The target was a DUF3297 family protein from Pseudoduganella, possibly a single domain of it. Its site combined a helical patch, a hydrophobic stretch of strand and loops bearing charged residues, and the binder, a nanobody, engaged it mainly through CDR3.

Target sequence: MNDTTQRPELPDHLSTDPRSSFHVPAVFEHDIGILFNDKERFDVSEYCISEGWIKVPAGKSLDRKGQPMLIKLKGKVEAFYK

Starting nanobody: EVQLVESGGGLVQAGGSLRLSCAASGFTFSRFDVDWYRQAPGKQRVVVASISVGGSTTYSNSVKGRFTISRDNAKNTVYLQMNSLKPEDTAVYYCAATTGSSGSSINARYWGQGTQVTVSS

Predicted starting complex, target first:
Amino acid sequence: MNDTTQRPELPDHLSTDPRSSFHVPAVFEHDIGILFNDKERFDVSEYCISEGWIKVPAGKSLDRKGQPMLIKLKGKVEAFYK
Amino acid sequence: EVQLVESGGGLVQAGGSLRLSCAASGFTFSRFDVDWYRQAPGKQRVVVASISVGGSTTYSNSVKGRFTISRDNAKNTVYLQMNSLKPEDTAVYYCAATTGSSGSSINARYWGQGTQVTVSS
Repeated sequence: MNDTTQRPELPDHLSTDPRSSFHVPAVFEHDIGILFNDKERFDVSEYCISEGWIKVPAGKSLDRKGQPMLIKLKGKVEAFYK
Repeated sequence: EVQLVESGGGLVQAGGSLRLSCAASGFTFSRFDVDWYRQAPGKQRVVVASISVGGSTTYSNSVKGRFTISRDNAKNTVYLQMNSLKPEDTAVYYCAATTGSSGSSINARYWGQGTQVTVSS
């Protein structure tokens, strides 16, 4: 009963957008590693492990709301706490 | 619940000063880089000042020497002191916080709703 972890389990789908239903604020209190096709990325804005994709900035451009423009890359995704 | 709330905006005469505040709830600023952006009518939102987790500051050329960004971790608040204001500084000012850890592959970025600053001549 009392062995519940203090860190929430990393979700299958996680977004950095606080208006997304996939935004889980508690996990961002910890450093998170993402492997995409077995290589760590540092620029991930959203991932889905089961569907096999990440979203990353498409360069340095920002939209009118100050958000990076994103592209989706399909591949193997792994997430873990560091 | 994570929130950023900007305050301190208003109407001020050219040459005057304002101090903007950005208060965080639901997380602590001490692990975040914080930026102040502004968006003038009909223009893109642009960064004007930044303060890193370690306290390093940077400024856009348009505000250097006039604006000062600072943080008060005890109050979980970041400030923008704006001096020698010009009509060109009229904009909605936004604070944004990004997790400042270089060891993380995915970093949250949070925005406030903005505060209006209007500088009259």

All structures and outcomes described here were computed, and none was tested in the laboratory. Numbering is sequential along each chain and follows no antibody scheme. Each trial was compared with the reference, the best design up to that point.

## Trial 1: S105V

Binder S105 lay against target G33 and I34 and hydrogen-bonded to E40 and the backbone of I32, I34, R41 and V44. Valine reduced predicted binding. The variant could not be placed reliably, perhaps because a branched, nonpolar side chain suited this polar stretch of backbone poorly.

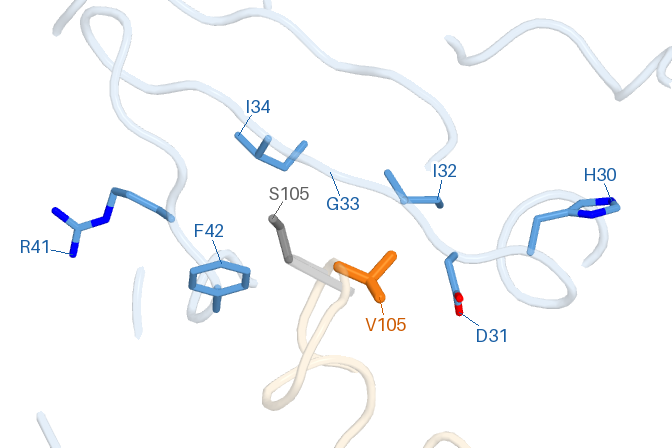
S105V beside target H30 to I34, R41 and F42, with the old side chain gray, the new one orange and target residues blue. These views use one predicted model apiece and draw its polar contacts as dashes; the description keeps to bonds found in a majority of the models.

## Trial 2: T99S

Binder T99, in CDR3, only grazed target F28. With serine, predicted binding was greatly improved, and this variant became the reference. S99 packed against F28, while binder T28 and R31 gained hydrogen bonds to target E29. Removing the methyl group probably let both CDR3 and CDR1 settle closer to the helix.

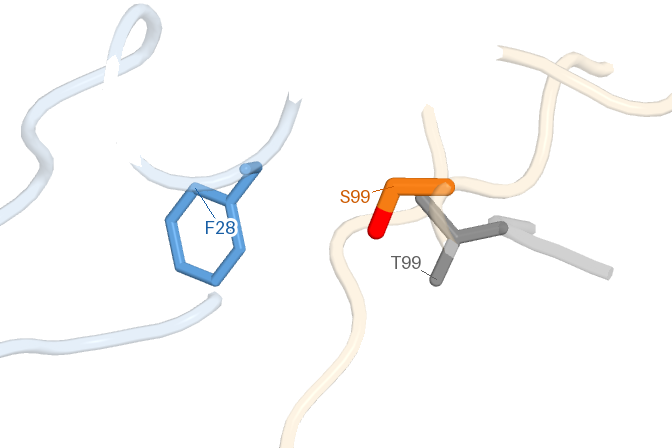
T99S next to target F28.

## Trial 3: G103W+Y110T

The backbone of binder G103 hydrogen-bonded to target K82, and binder Y110 rested on target P18 and H23, hydrogen-bonding to the latter. The pair was predicted to be very harmful. No dependable pose emerged. Tryptophan may have distorted the loop, or threonine may have been too short to replace the ring.

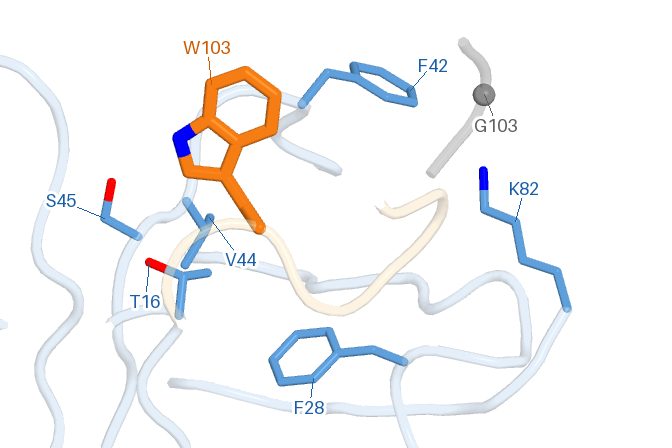
G103W, laid onto the earlier design's pose, with target T16, F28, F42, V44, S45 and K82.

## Trial 4: G26A+G100A

Binder G26 brushed target P25, and binder G100 lightly touched target F28 and D31. Predicted binding was sharply reduced by the alanines. The complex could not be modelled with confidence. Either glycine may have allowed a close approach or backbone shape that alanine disfavors.

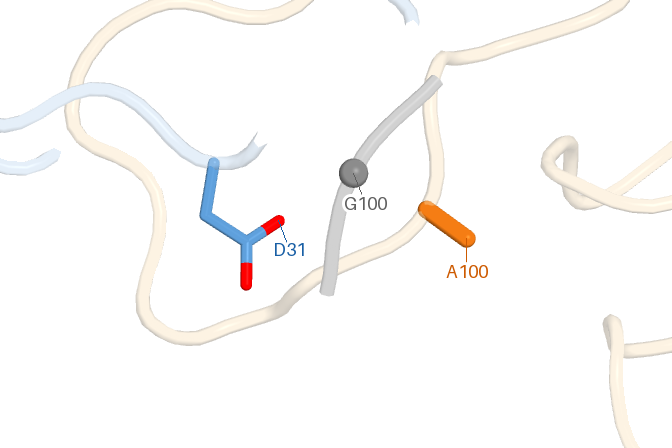
G100A near target D31.

## Trial 5: R31H+F32Y

In CDR1, R31 packed against target E29 and hydrogen-bonded to its backbone, while F32 skimmed target F28 and E29. Predicted binding was essentially unchanged, and the reference was retained. H31 kept the packing without the hydrogen bond, and Y32 grazed target P25 and F28, suggesting some tolerance at these positions.

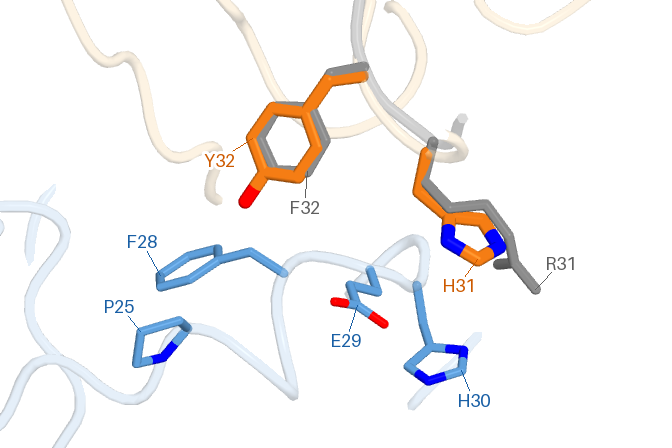
R31H+F32Y with target P25, F28, E29 and H30.

## Trial 6: V34M+N107R

Binder V34 had no persistent target contact, and binder N107 made only glancing contact with target T16, F28 and V44. Together the mutations were predicted to be helpful, and both were carried forward. M34 remained off the interface and R107 touched the same residues just as lightly, so the contacts did not explain the gain.

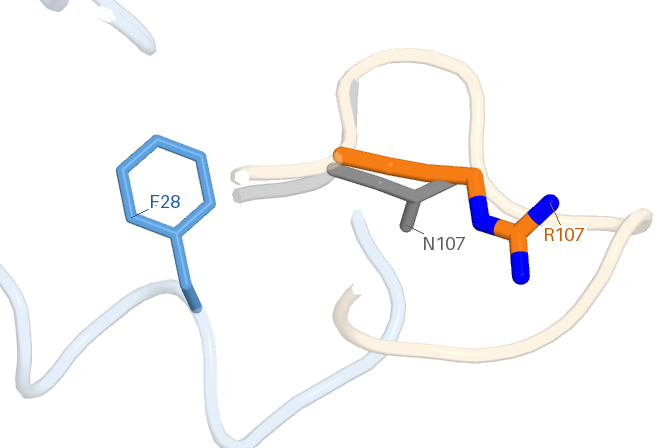
N107R beside target F28.

## Trial 7: S101K+S104Y

Binder S101 hydrogen-bonded to target D31, while binder S104 packed against D31 and bonded to the target backbone at I32. Predicted binding was improved, making this variant the reference. K101 scarcely reached D31, but Y104 lay against target D31 and K82 and took over the backbone bond to K82 from binder G103. Backbone pairing with I32 shifted from binder S105 to I106. The ring plausibly offered a broader packing surface, although this trial alone could not separate the mutations.

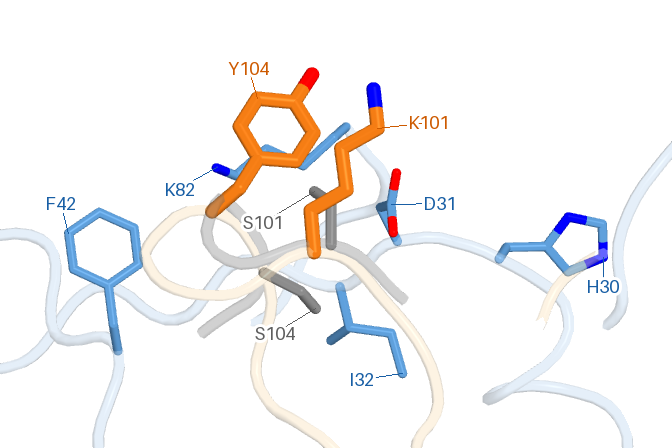
S101K+S104Y with target H30, D31, I32, F42 and K82.

## Trial 8: T58Y+Y104S

Binder T58, in CDR2, made no lasting target contact, whereas binder Y104 rested on target D31 and K82. This combination reduced predicted binding. Y58 made no lasting contact either. S104 hydrogen-bonded to D31, and pairing with target I32 reverted to binder S105. Loss of the ring's packing seemed the likelier cause.

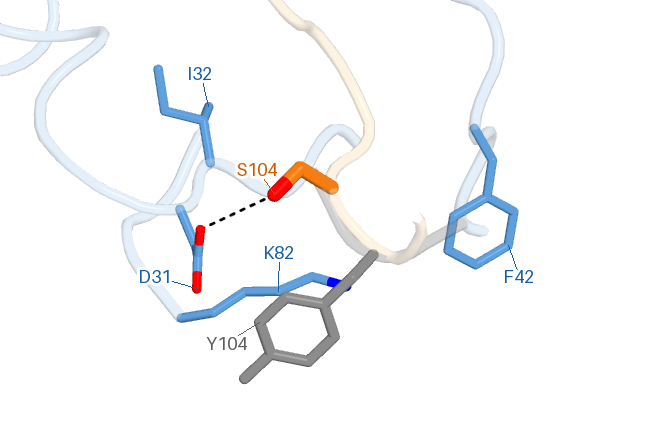
Y104S among target D31, I32, F42 and K82.

## Trial 9: S99I

Binder S99 sat against target F28. Isoleucine there was predicted to be very harmful. It yielded no trustworthy pose. Since serine had also outranked threonine, the space beside F28 appeared too tight to favor a larger, branched side chain.

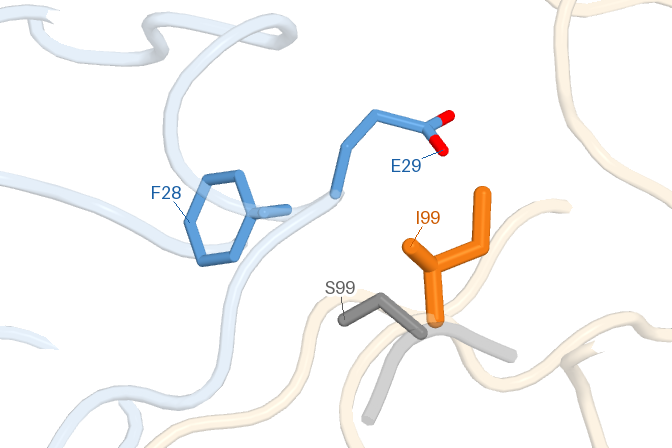
S99I next to target F28 and E29.

## Trial 10: Y104R+R107K

Binder Y104 packed against target D31 and K82, and binder R107 grazed target T16. Predicted binding was greatly reduced. R104 packed against target F42 instead and kept the backbone bond to K82, but brought its positive charge near that lysine. K107 brushed target T16 and F28. Repulsion may have contributed, though either mutation could have been costly.

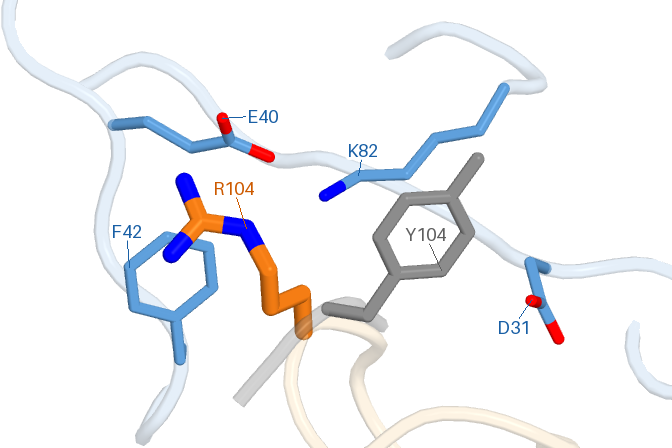
Y104R with target D31, E40, F42 and K82.

## Trial 11: F32Y+A108K

Binder F32 lightly touched target F28 and E29, and binder A108 nestled against target T16 and F28. The mutations strongly reduced predicted binding. The pose became uncertain. F32Y had appeared harmless alongside R31H, so crowding by the long lysine was the more plausible cause, although A108K was not tried alone.

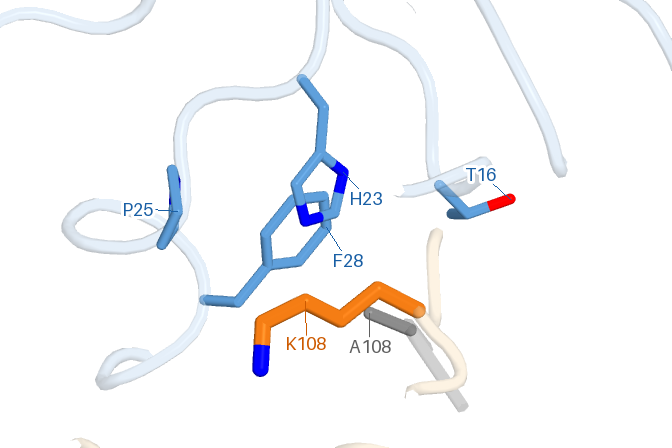
A108K near target T16, H23, P25 and F28.

## Trial 12: Y104S

Binder Y104, which lay on target D31 and K82, was returned to serine with no other mutation. This was predicted to be harmful. As in trial 8, S104 hydrogen-bonded to D31, and binder I106 lost its backbone pairing with target I32. The comparison isolated a benefit of tyrosine, probably arising from its packing and the loop arrangement it supported.

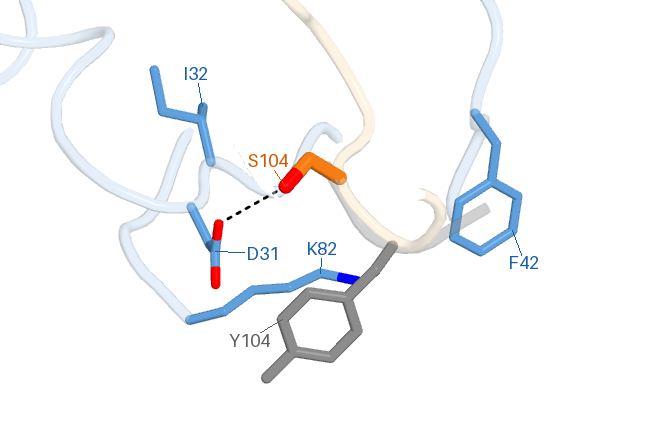
Y104S with target D31, I32, F42 and K82.

## Trial 13: Y104S+R107K

In the reference, Y104 contacted target D31 and K82, while R107 only skimmed target T16. Predicted binding was greatly reduced, more than with Y104S alone. S104 again bonded to D31, and K107 grazed target T16, F28 and V44. The extra loss pointed to a preference for arginine over lysine, at least alongside S104, which these faint contacts did not explain.

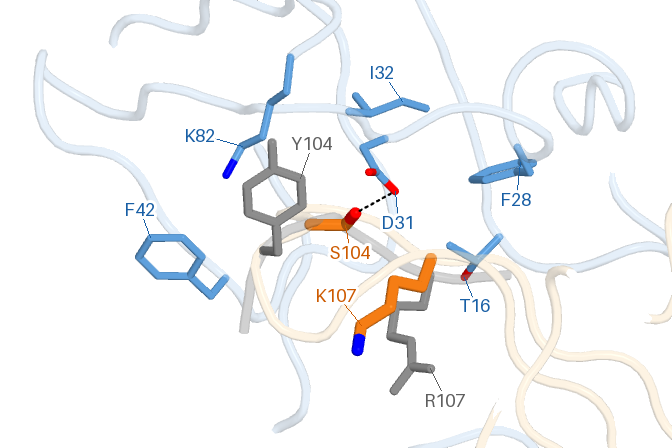
Y104S+R107K with target T16, F28, D31, I32, F42 and K82.

## Trial 14: F27W+Y104F

Binder F27 brushed target E29, and binder Y104 engaged target D31 and K82. The aromatic exchanges were predicted to be very harmful. W27 had no stable target contact, and binder T28 lost its hydrogen bonds to E29. F104 kept D31 but lost K82. A displaced CDR1, the missing hydroxyl, or both may have been responsible.

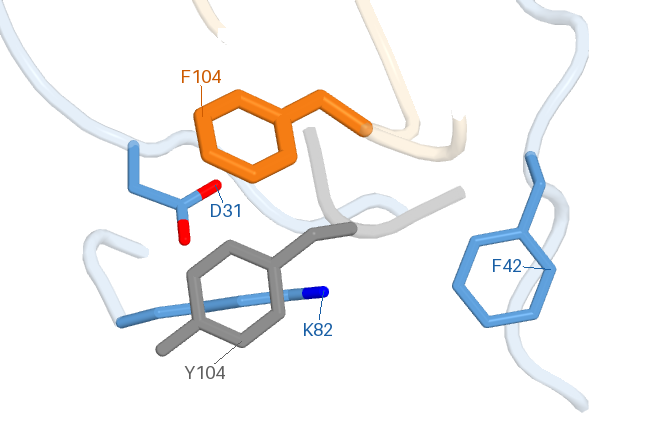
Y104F beside target D31, F42 and K82.

## Trial 15: K101Y

Binder K101 made marginal contact with target D31. With tyrosine, predicted binding was severely reduced. No reliable pose was available to explain this. Serine and lysine had both been accommodated, so a rigid, bulky ring may have fitted poorly beside the aspartate.

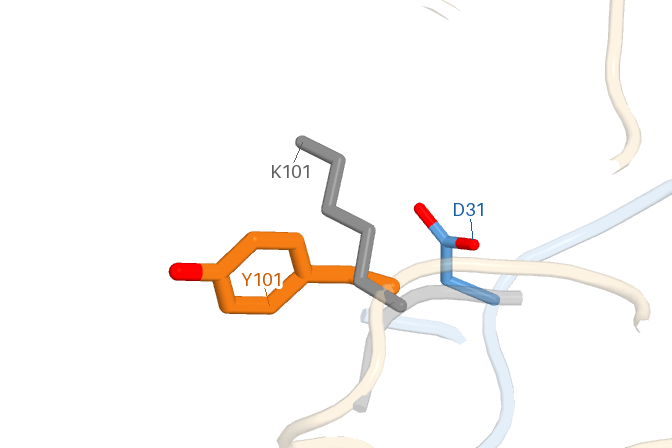
K101Y near target D31.

## Trial 16: F27Y+S105R

Binder F27 grazed target E29, while binder S105 packed against target D31 and hydrogen-bonded to the I32 backbone. Predicted binding was much reduced. Y27 still grazed E29. R105 spread over target G33, I34 and E40 to F42, forming a salt bridge with E40 but approaching the like charge of K82. Binder I106 lost its packing on target F28 and its pairing with I32, and binder Y104 lost its bond to K82. These disruptions probably outweighed the new contacts, though F27Y could not be excluded as a cause.

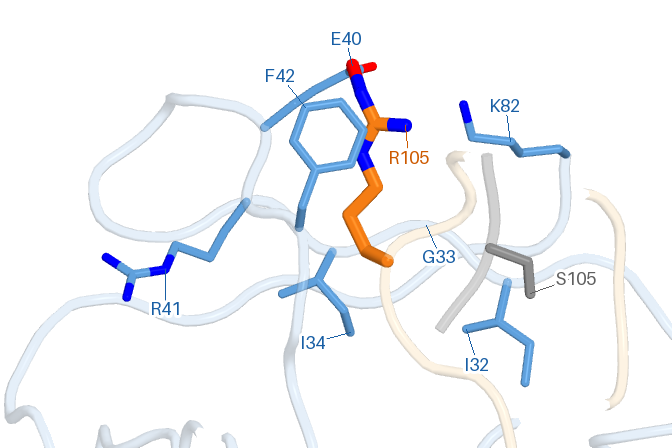
S105R among target I32, G33, I34, E40, R41, F42 and K82.

## The best design and what the predictions favored

The highest-ranked variant was that of trial 7, carrying V34M+T99S+S101K+S104Y+N107R. Its predicted binding was greatly improved over the start, and its interface was modelled with moderate confidence.

Final nanobody: EVQLVESGGGLVQAGGSLRLSCAASGFTFSRFDMDWYRQAPGKQRVVVASISVGGSTTYSNSVKGRFTISRDNAKNTVYLQMNSLKPEDTAVYYCAATSGKSGYSIRARYWGQGTQVTVSS

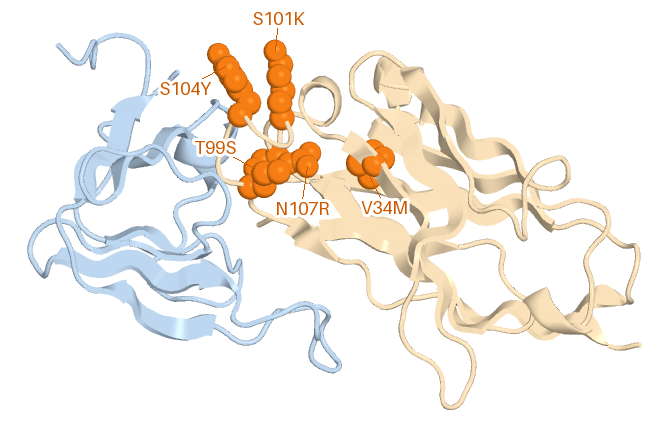
The final complex, with the target pale blue, the binder pale orange and side chains that differ from the start as orange spheres.

The predictions favored an interface carried by CDR3. Hydrophobic I106 lay against target F28, I32, I34 and V44, with small S99 and A108 also on F28. Binder Y104 covered target D31 and K82, small polar S105 bonded to the target backbone, and aromatic Y110 rested on target P18 and H23. In CDR1, T28 and R31 added hydrogen bonds to target E29. Arginine was preferred to lysine at binder position 107, while the separate contributions of M34 and K101 remained unresolved.

In the binder, the predictions argued against larger, branched residues at 99, serine at 104, valine at 105 and tyrosine at 101. Paired mutations also cautioned, less conclusively, against long cationic side chains at 104, 105 or 108, phenylalanine at 104, and replacing F27, Y110 or the glycines at 26, 100 and 103.